Mutations in a nanobody directed at a DUF1801 domain-containing protein

The starting design is a 124-residue nanobody (VHH) that has no confidently modelled position on its target, a DUF1801 domain-containing protein from Flavobacteriaceae. All structures and binding changes described here are computed, not measured.

Target sequence: MKTIDGYIDEASEVTIPIISHLRVLIHKASPEITENIKWNSPSFELDGKIICSIMAFKKHVNFMFSHGKQFRDNPNLLVNIGEKFNMKGIKQITKISDLPDDKILIKYIQEAVRFSKGY

Starting nanobody sequence: DVQLVESGGGLVHPGGSLRLSCAASGRDSYFELMGWFRQAPGKDREFVAAIKTYRGTTYYADSVQGRFTISRDNDKNSVYLQMNSLKPEDTAVYYCAASYTLRGYNRVSGYKYWGRGTQVTVSS

Backbone model:
Amino acid sequence: MKTIDGYIDEASEVTIPIISHLRVLIHKASPEITENIKWNSPSFELDGKIICSIMAFKKHVNFMFSHGKQFRDNPNLLVNIGEKFNMKGIKQITKISDLPDDKILIKYIQEAVRFSKGY
Amino acid sequence: DVQLVESGGGLVHPGGSLRLSCAASGRDSYFELMGWFRQAPGKDREFVAAIKTYRGTTYYADSVQGRFTISRDNDKNSVYLQMNSLKPEDTAVYYCAASYTLRGYNRVSGYKYWGRGTQVTVSS
Repeated sequence: MKTIDGYIDEASEVTIPIISHLRVLIHKASPEITENIKWNSPSFELDGKIICSIMAFKKHVNFMFSHGKQFRDNPNLLVNIGEKFNMKGIKQITKISDLPDDKILIKYIQEAVRFSKGY
Repeated sequence: DVQLVESGGGLVHPGGSLRLSCAASGRDSYFELMGWFRQAPGKDREFVAAIKTYRGTTYYADSVQGRFTISRDNDKNSVYLQMNSLKPEDTAVYYCAASYTLRGYNRVSGYKYWGRGTQVTVSS
């Protein structure tokens, strides 16, 4: 049976701190979020809906939202995100500094939760 | 840049209690595992307790089981060790430790980051 704990144990040394950082902030943003493994990757879910997922590779991590509606409806959320971000998430994360500041990242996750609940 | 800062050590009579605190700071300080080790004079550093940051699962050395309680406060990025029913053999420098991985929770080699330690002395 696969778990996120098991996923982290098999992940590379480069990516483990990034996965751990994202996991902690996701739960801080919404304590109701539950963990799953889907398509061999961490899936963070609320009420049976995927909110976001983490895909770790040998040297980088992609952090993806299930859809970009919170960004399409709130384009000001995209300010100061950097070149690695698109409407679906943050790709090619090789170090913690590739992520937005913690408060900004928490806000993105909270908005994704809010949109999943229908506002 | 990661810092682990312990506090709460001191002198206490046998049977007494102390609460140790460890605050983690730095952008990279979101660990999967945090724990406490101790080193008595002339001895190797030994495992005391650990906690998984997300799941809250706790681990204890046999010598402290039932007397010590490890806990965490994610808002303050801190872990605590409540030490009750203290004995002279608990006298040691207590070190906070942290790891991004869950392997080796009870071994010094399982932890990458360490605090400077805080002295606990249990004496009549």

Residues are numbered sequentially along each chain, not by an antibody scheme. Each candidate is made from and compared with the parent sequence, the best design up to that point.

1. Owing to phenylalanine in place of Tyr54 (CDR2) and arginine in place of Thr101 (CDR3), the predicted complex strengthens. A defined pose emerges, with Phe54 against target Arg23 and His27. Arg101 forms a salt bridge with target Glu13, hydrogen-bonds to the backbone of Asp9 and Ala11, and rests on Ile16. Neither mutation can be credited alone, and both are carried forward.

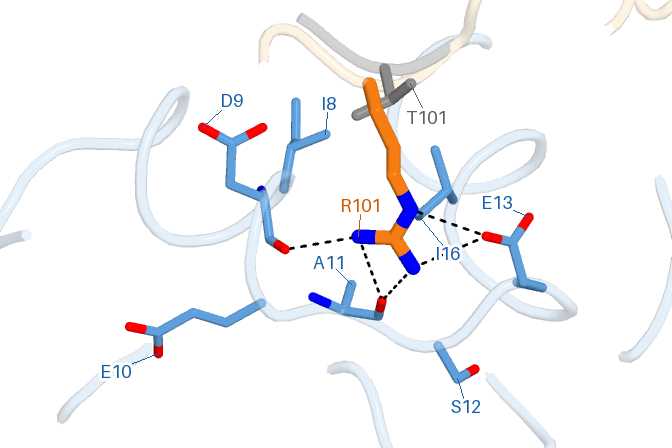
Arginine (orange) in place of Thr101 (gray), with target residues (blue) including Asp9, Ala11, Glu13 and Ile16. In every panel, a dashed line is a polar contact in that particular model; the text counts only contacts that most of the models share.

2. With phenylalanine in place of Tyr30 (CDR1), predicted binding is probably indistinguishable from the parent's. The ring still lies on target His21 and Val24 but, lacking a hydroxyl, loses its hydrogen bond to Asp102. New contacts elsewhere, binder Arg55 with target Asp5 and binder Arg103 with target Glu10, may compensate. Tyr30 is kept.

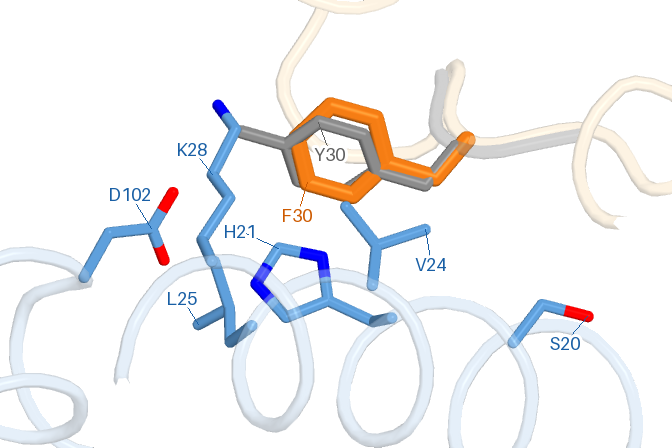
Phenylalanine in place of Tyr30, near target His21, Val24 and Asp102.

3. Engineered into the parent sequence, lysine in place of Leu102 (CDR3) preserves predicted binding. Lysine keeps the contact with target Asp5 and adds a salt bridge to it, but loses the backbone hydrogen bond to Asp9 and approaches the similarly charged Arg23. These effects may cancel, and the parent is unchanged.

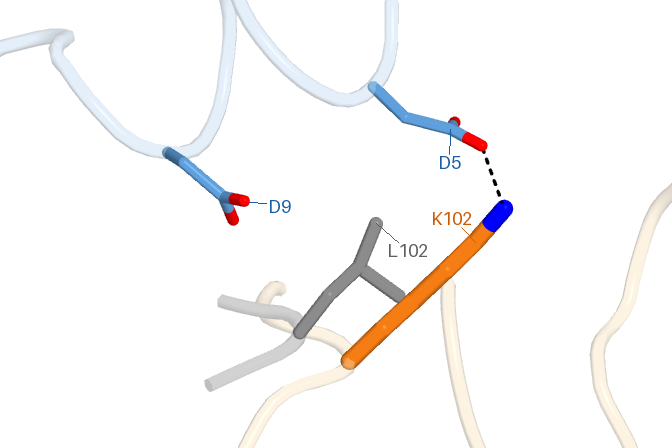
Lysine in place of Leu102, near target Asp5 and Asp9.

4. With serine in place of Phe54, the modelled complex holds about as well as before. The ring lay against target Arg23 and His27, whereas serine only grazes Arg23, so those ring contacts apparently contribute little net benefit. Phe54 stays.

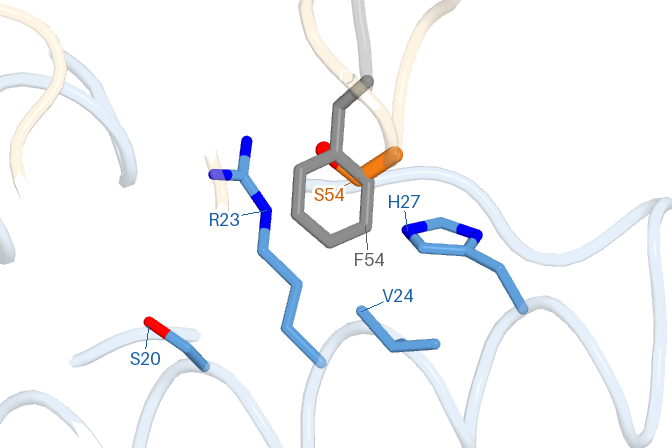
Serine in place of Phe54, near target Arg23, Val24 and His27.

5. With phenylalanine in place of Tyr30 and lysine in place of Tyr100 (CDR3), predicted binding is far looser than the parent's. No reliable pose remains. Because Phe30 alone is tolerated, suspicion falls on Lys100 or the combination: a charged chain is a poor substitute for a ring covering nonpolar target Ile16 and Pro17. Both mutations are dropped.

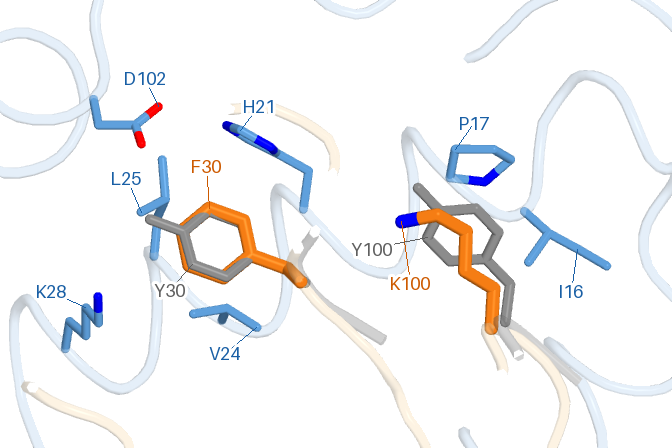
Phenylalanine in place of Tyr30 and lysine in place of Tyr100, near target Ile16, Pro17, His21 and Val24.

6. Introduced into the parent sequence, valine in place of Tyr30 loosens predicted binding. The nanobody can no longer be placed with confidence. Short, branched valine probably cannot cover target His21 and Val24 as either aromatic ring does, and it is not retained.

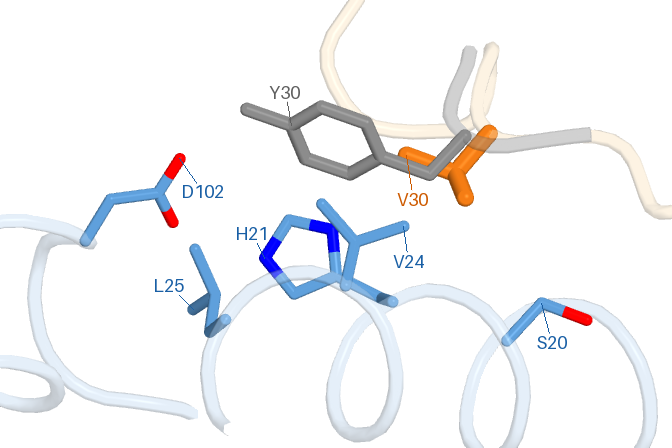
Valine in place of Tyr30, near target His21, Val24 and Asp102.

7. Owing to phenylalanine in place of Leu102, the computed complex strengthens. The backbone hydrogen bond to target Asp9 persists, the contact with Asp5 disappears, and binder Arg55 no longer lies close to the like charge of target Arg23. Relief of that repulsion may help, but the ring's own contacts do not explain the gain. Phe102 joins the parent sequence.

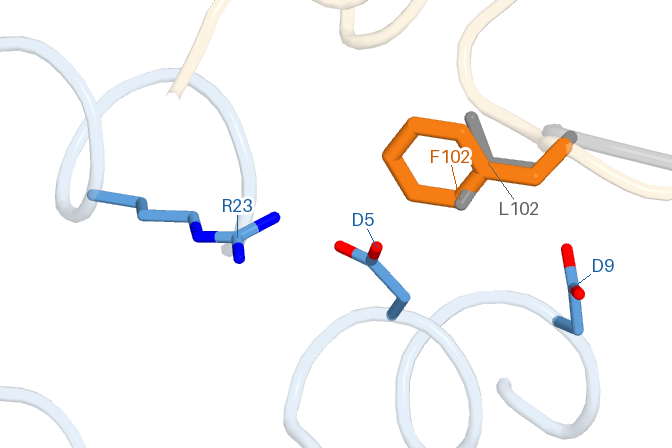
Phenylalanine in place of Leu102, near target Asp5, Asp9 and Arg23.

8. With isoleucine in place of Phe54, predicted binding is tighter than the parent's. In this parent the ring touches Arg23, Val24 and His27 on a target helix, and isoleucine touches the same three. A compact hydrophobic group may fit there better than a ring while covering more than serine. Binder Tyr30 also settles against target Asp102, although binder Phe102 loses its hydrogen bond to Asp9. Ile54 is carried forward.

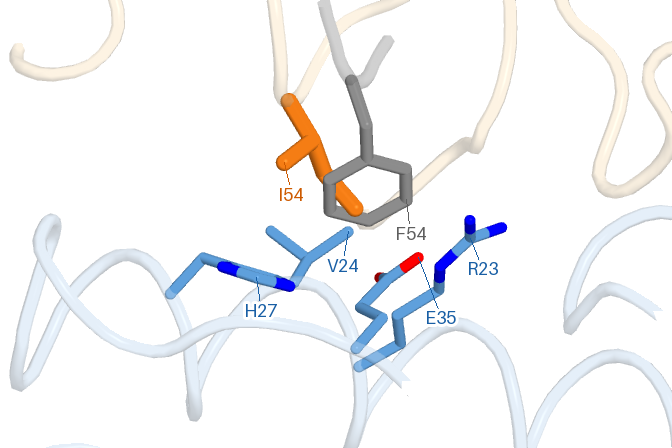
Isoleucine in place of Phe54, near target Arg23, Val24 and His27.

9. Built into the parent sequence, arginine in place of Tyr100 loosens predicted binding. Arginine reaches target Ile16 and Pro17 but not Ser20, which tyrosine also covers. Target Asp102 loses its salt bridge with binder Arg27 and its packing with Tyr30, and new contacts by binder Phe102 do not make up the difference. As with lysine, charge seems ill suited to this largely nonpolar patch. Tyr100 remains.

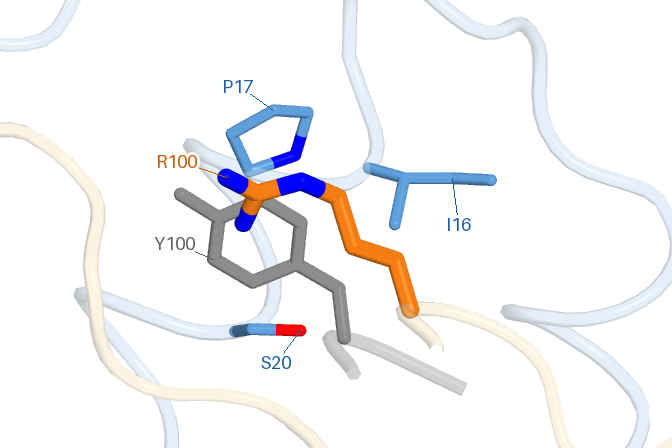
Arginine in place of Tyr100, near target Ile16, Pro17 and Ser20.

10. Owing to valine in place of Tyr30 and phenylalanine in place of Tyr100, the predicted complex weakens greatly. The pose becomes uncertain, whereas the parent has Tyr30 on target His21, Val24, Leu25 and Asp102, and Tyr100 on Ile16, Pro17 and Ser20. Val30 is the likelier cause, given candidate 6, but this pair does not isolate it. Neither mutation is kept.

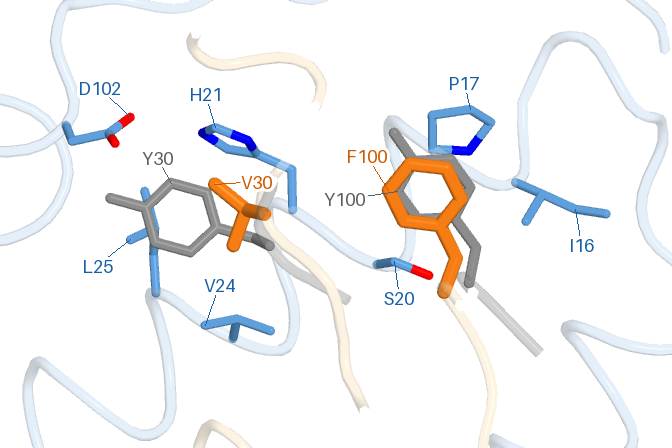
Valine in place of Tyr30 and phenylalanine in place of Tyr100, near target Ile16, Pro17, His21 and Val24.

11. With valine in place of Arg27 (CDR1) and aspartate in place of Arg101, predicted binding is far looser than the parent's. No dependable pose is found. The mutations remove salt bridges to target Asp102 and Glu13, respectively, and Asp101 would bring negative charge to an already acidic region. Repulsion is plausible, although the two effects cannot be separated. Both arginines stay.

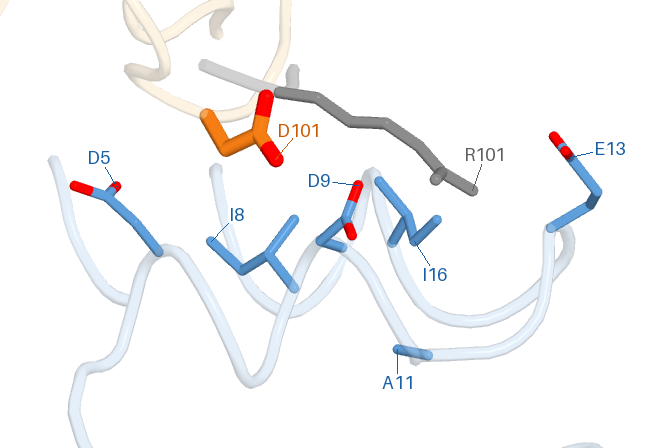
Aspartate in place of Arg101, near target Asp5, Asp9, Glu13 and Ile16.

12. Engineered into the parent sequence, methionine in place of Tyr30 preserves predicted binding. It gives up target Leu25 and Asp102 but still covers His21 and Val24, and its backbone hydrogen-bonds to Ser20. Taken with phenylalanine and valine, this suggests that reach matters more here than aromaticity. The parent keeps tyrosine.

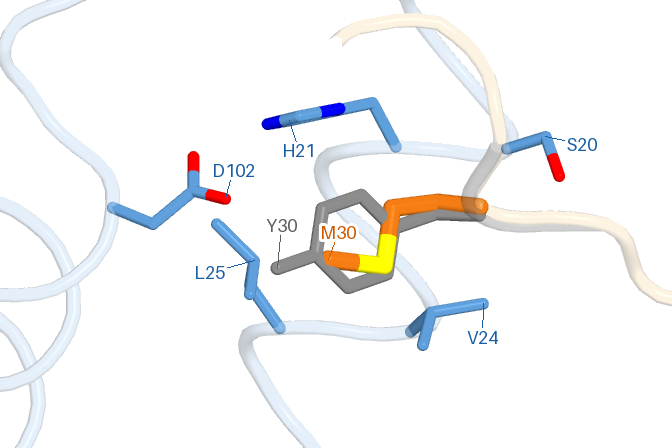
Methionine in place of Tyr30, near target Ser20, His21 and Val24.

13. Owing to glycine in place of Glu32 (CDR1), the modelled complex strengthens greatly. Glutamate contacts target Ile8, hydrogen-bonds to Ser20 and forms a salt bridge with Arg23, but also sits near the negative Asp5. Glycine merely brushes Ser20. Meanwhile, binder Tyr30 gains a backbone hydrogen bond to Ser20, and binder Phe102 settles on Asp5 and Ile8. Removing a crowded, charged side chain probably lets neighbouring residues seat better, outweighing the lost bonds. Gly32 enters the parent sequence.

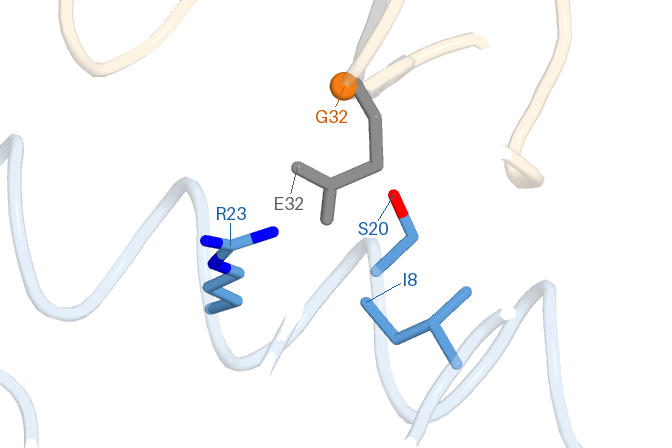
Glycine in place of Glu32, near target Ile8, Ser20 and Arg23.

14. With tryptophan in place of Arg101, predicted binding is probably indistinguishable from the parent's. Tryptophan keeps the contact with target Ile16 but forfeits the Glu13 salt bridge and hydrogen bonds to the backbone of Ile8, Asp9 and Ala11. Binder Arg103 also loses its salt bridge with Glu10. The broad ring may compensate by covering nonpolar surface, so positive charge appears optional. Arg101 is retained.

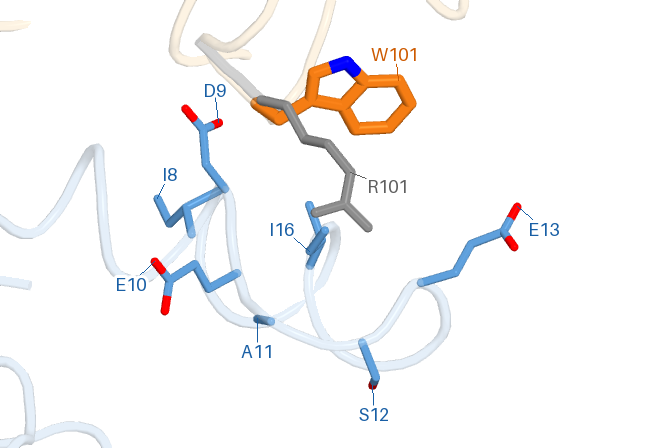
Tryptophan in place of Arg101, near target Ile8, Asp9, Ala11, Glu13 and Ile16.

15. Placed in the parent sequence, phenylalanine instead of Tyr100 preserves predicted binding. Both rings lie on target Ile16, Pro17 and Ser20, so the hydroxyl seems dispensable. This further implicates Val30 in candidate 10. The parent is unchanged.

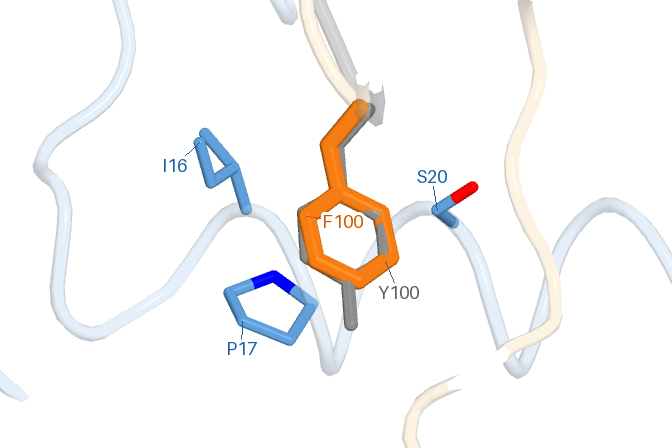
Phenylalanine in place of Tyr100, near target Ile16, Pro17 and Ser20.

16. With lysine in place of Arg55 (CDR2), the computed complex stays about as stable as before. Arginine forms a salt bridge with Glu35 on a target strand, which the shorter lysine scarcely reaches. That pairing apparently adds little, and Arg55 is left in place.

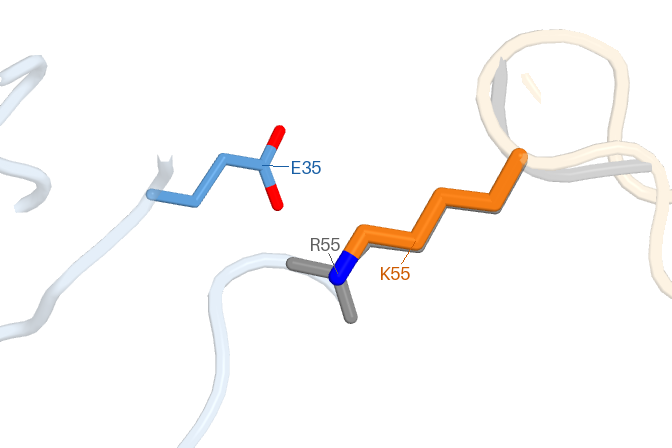
Lysine in place of Arg55, near target Glu35.

17. With threonine in place of Arg27, predicted binding is probably level with the parent's. Threonine keeps the contact with target Ile96 but loses the Asp102 salt bridge and the hydrogen bonds to His21 and the Pro100 backbone. Their apparent dispensability points toward Asp101 as the problem in candidate 11, although the parent and the replacement at position 27 both differ. Arg27 stays.

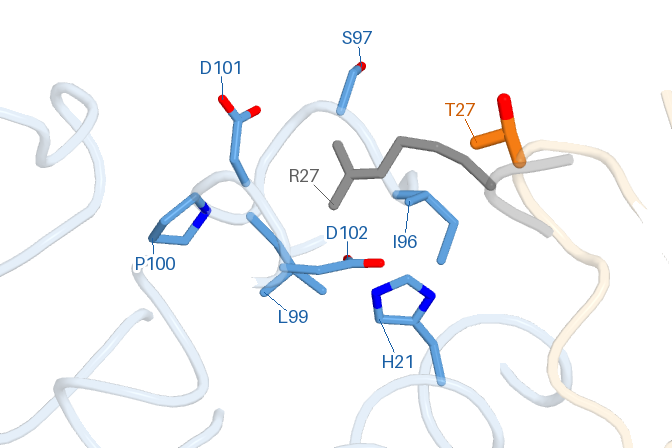
Threonine in place of Arg27, near target His21, Ile96, Pro100 and Asp102.

The best design overall is candidate 13, which carries Gly32, Ile54, Arg101 and Phe102. It has a confidently modelled interface and is predicted to bind far better than the starting design.

Final nanobody sequence: DVQLVESGGGLVHPGGSLRLSCAASGRDSYFGLMGWFRQAPGKDREFVAAIKTIRGTTYYADSVQGRFTISRDNDKNSVYLQMNSLKPEDTAVYYCAASYRFRGYNRVSGYKYWGRGTQVTVSS

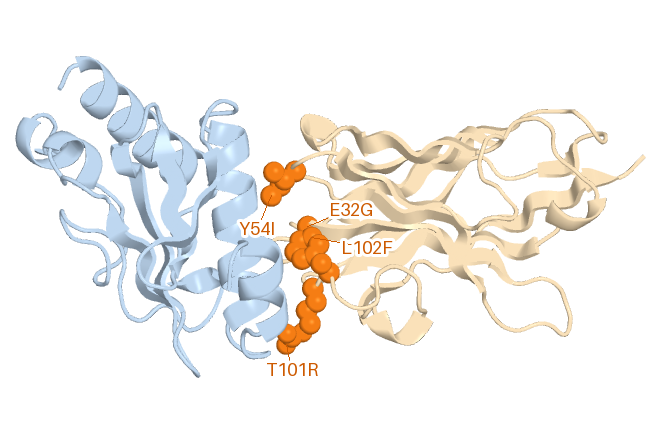
The final complex, with the target in pale blue, the nanobody in pale orange and side chains that differ from the start as orange spheres.

The predictions favor a binder that covers the target's helical surface from Ile16 to His27 with uncharged, largely hydrophobic side chains. Binder position 30 needs enough reach to cover His21 and Val24, which tyrosine, phenylalanine and methionine all provide. Position 100 favors an aromatic ring over Ile16, Pro17 and Ser20, and position 54 does best with isoleucine against Arg23, Val24 and His27. Glycine at position 32 gives the largest single predicted gain, apparently by making room for its neighbours, including the favored phenylalanine at position 102 beside target Asp5 and Ile8.

Along the target's acidic stretch from Asp5 to Glu13, binder position 101 accepts arginine or tryptophan, both touching Ile16. Binder Lys52 and Arg103 pair with target Asp5 and Glu10, though neither is tested by mutation, while the salt bridges from positions 27 and 55 appear expendable. The predictions argue against valine at position 30, glutamate at 32, positive charge at 100 and, less certainly, negative charge at 101.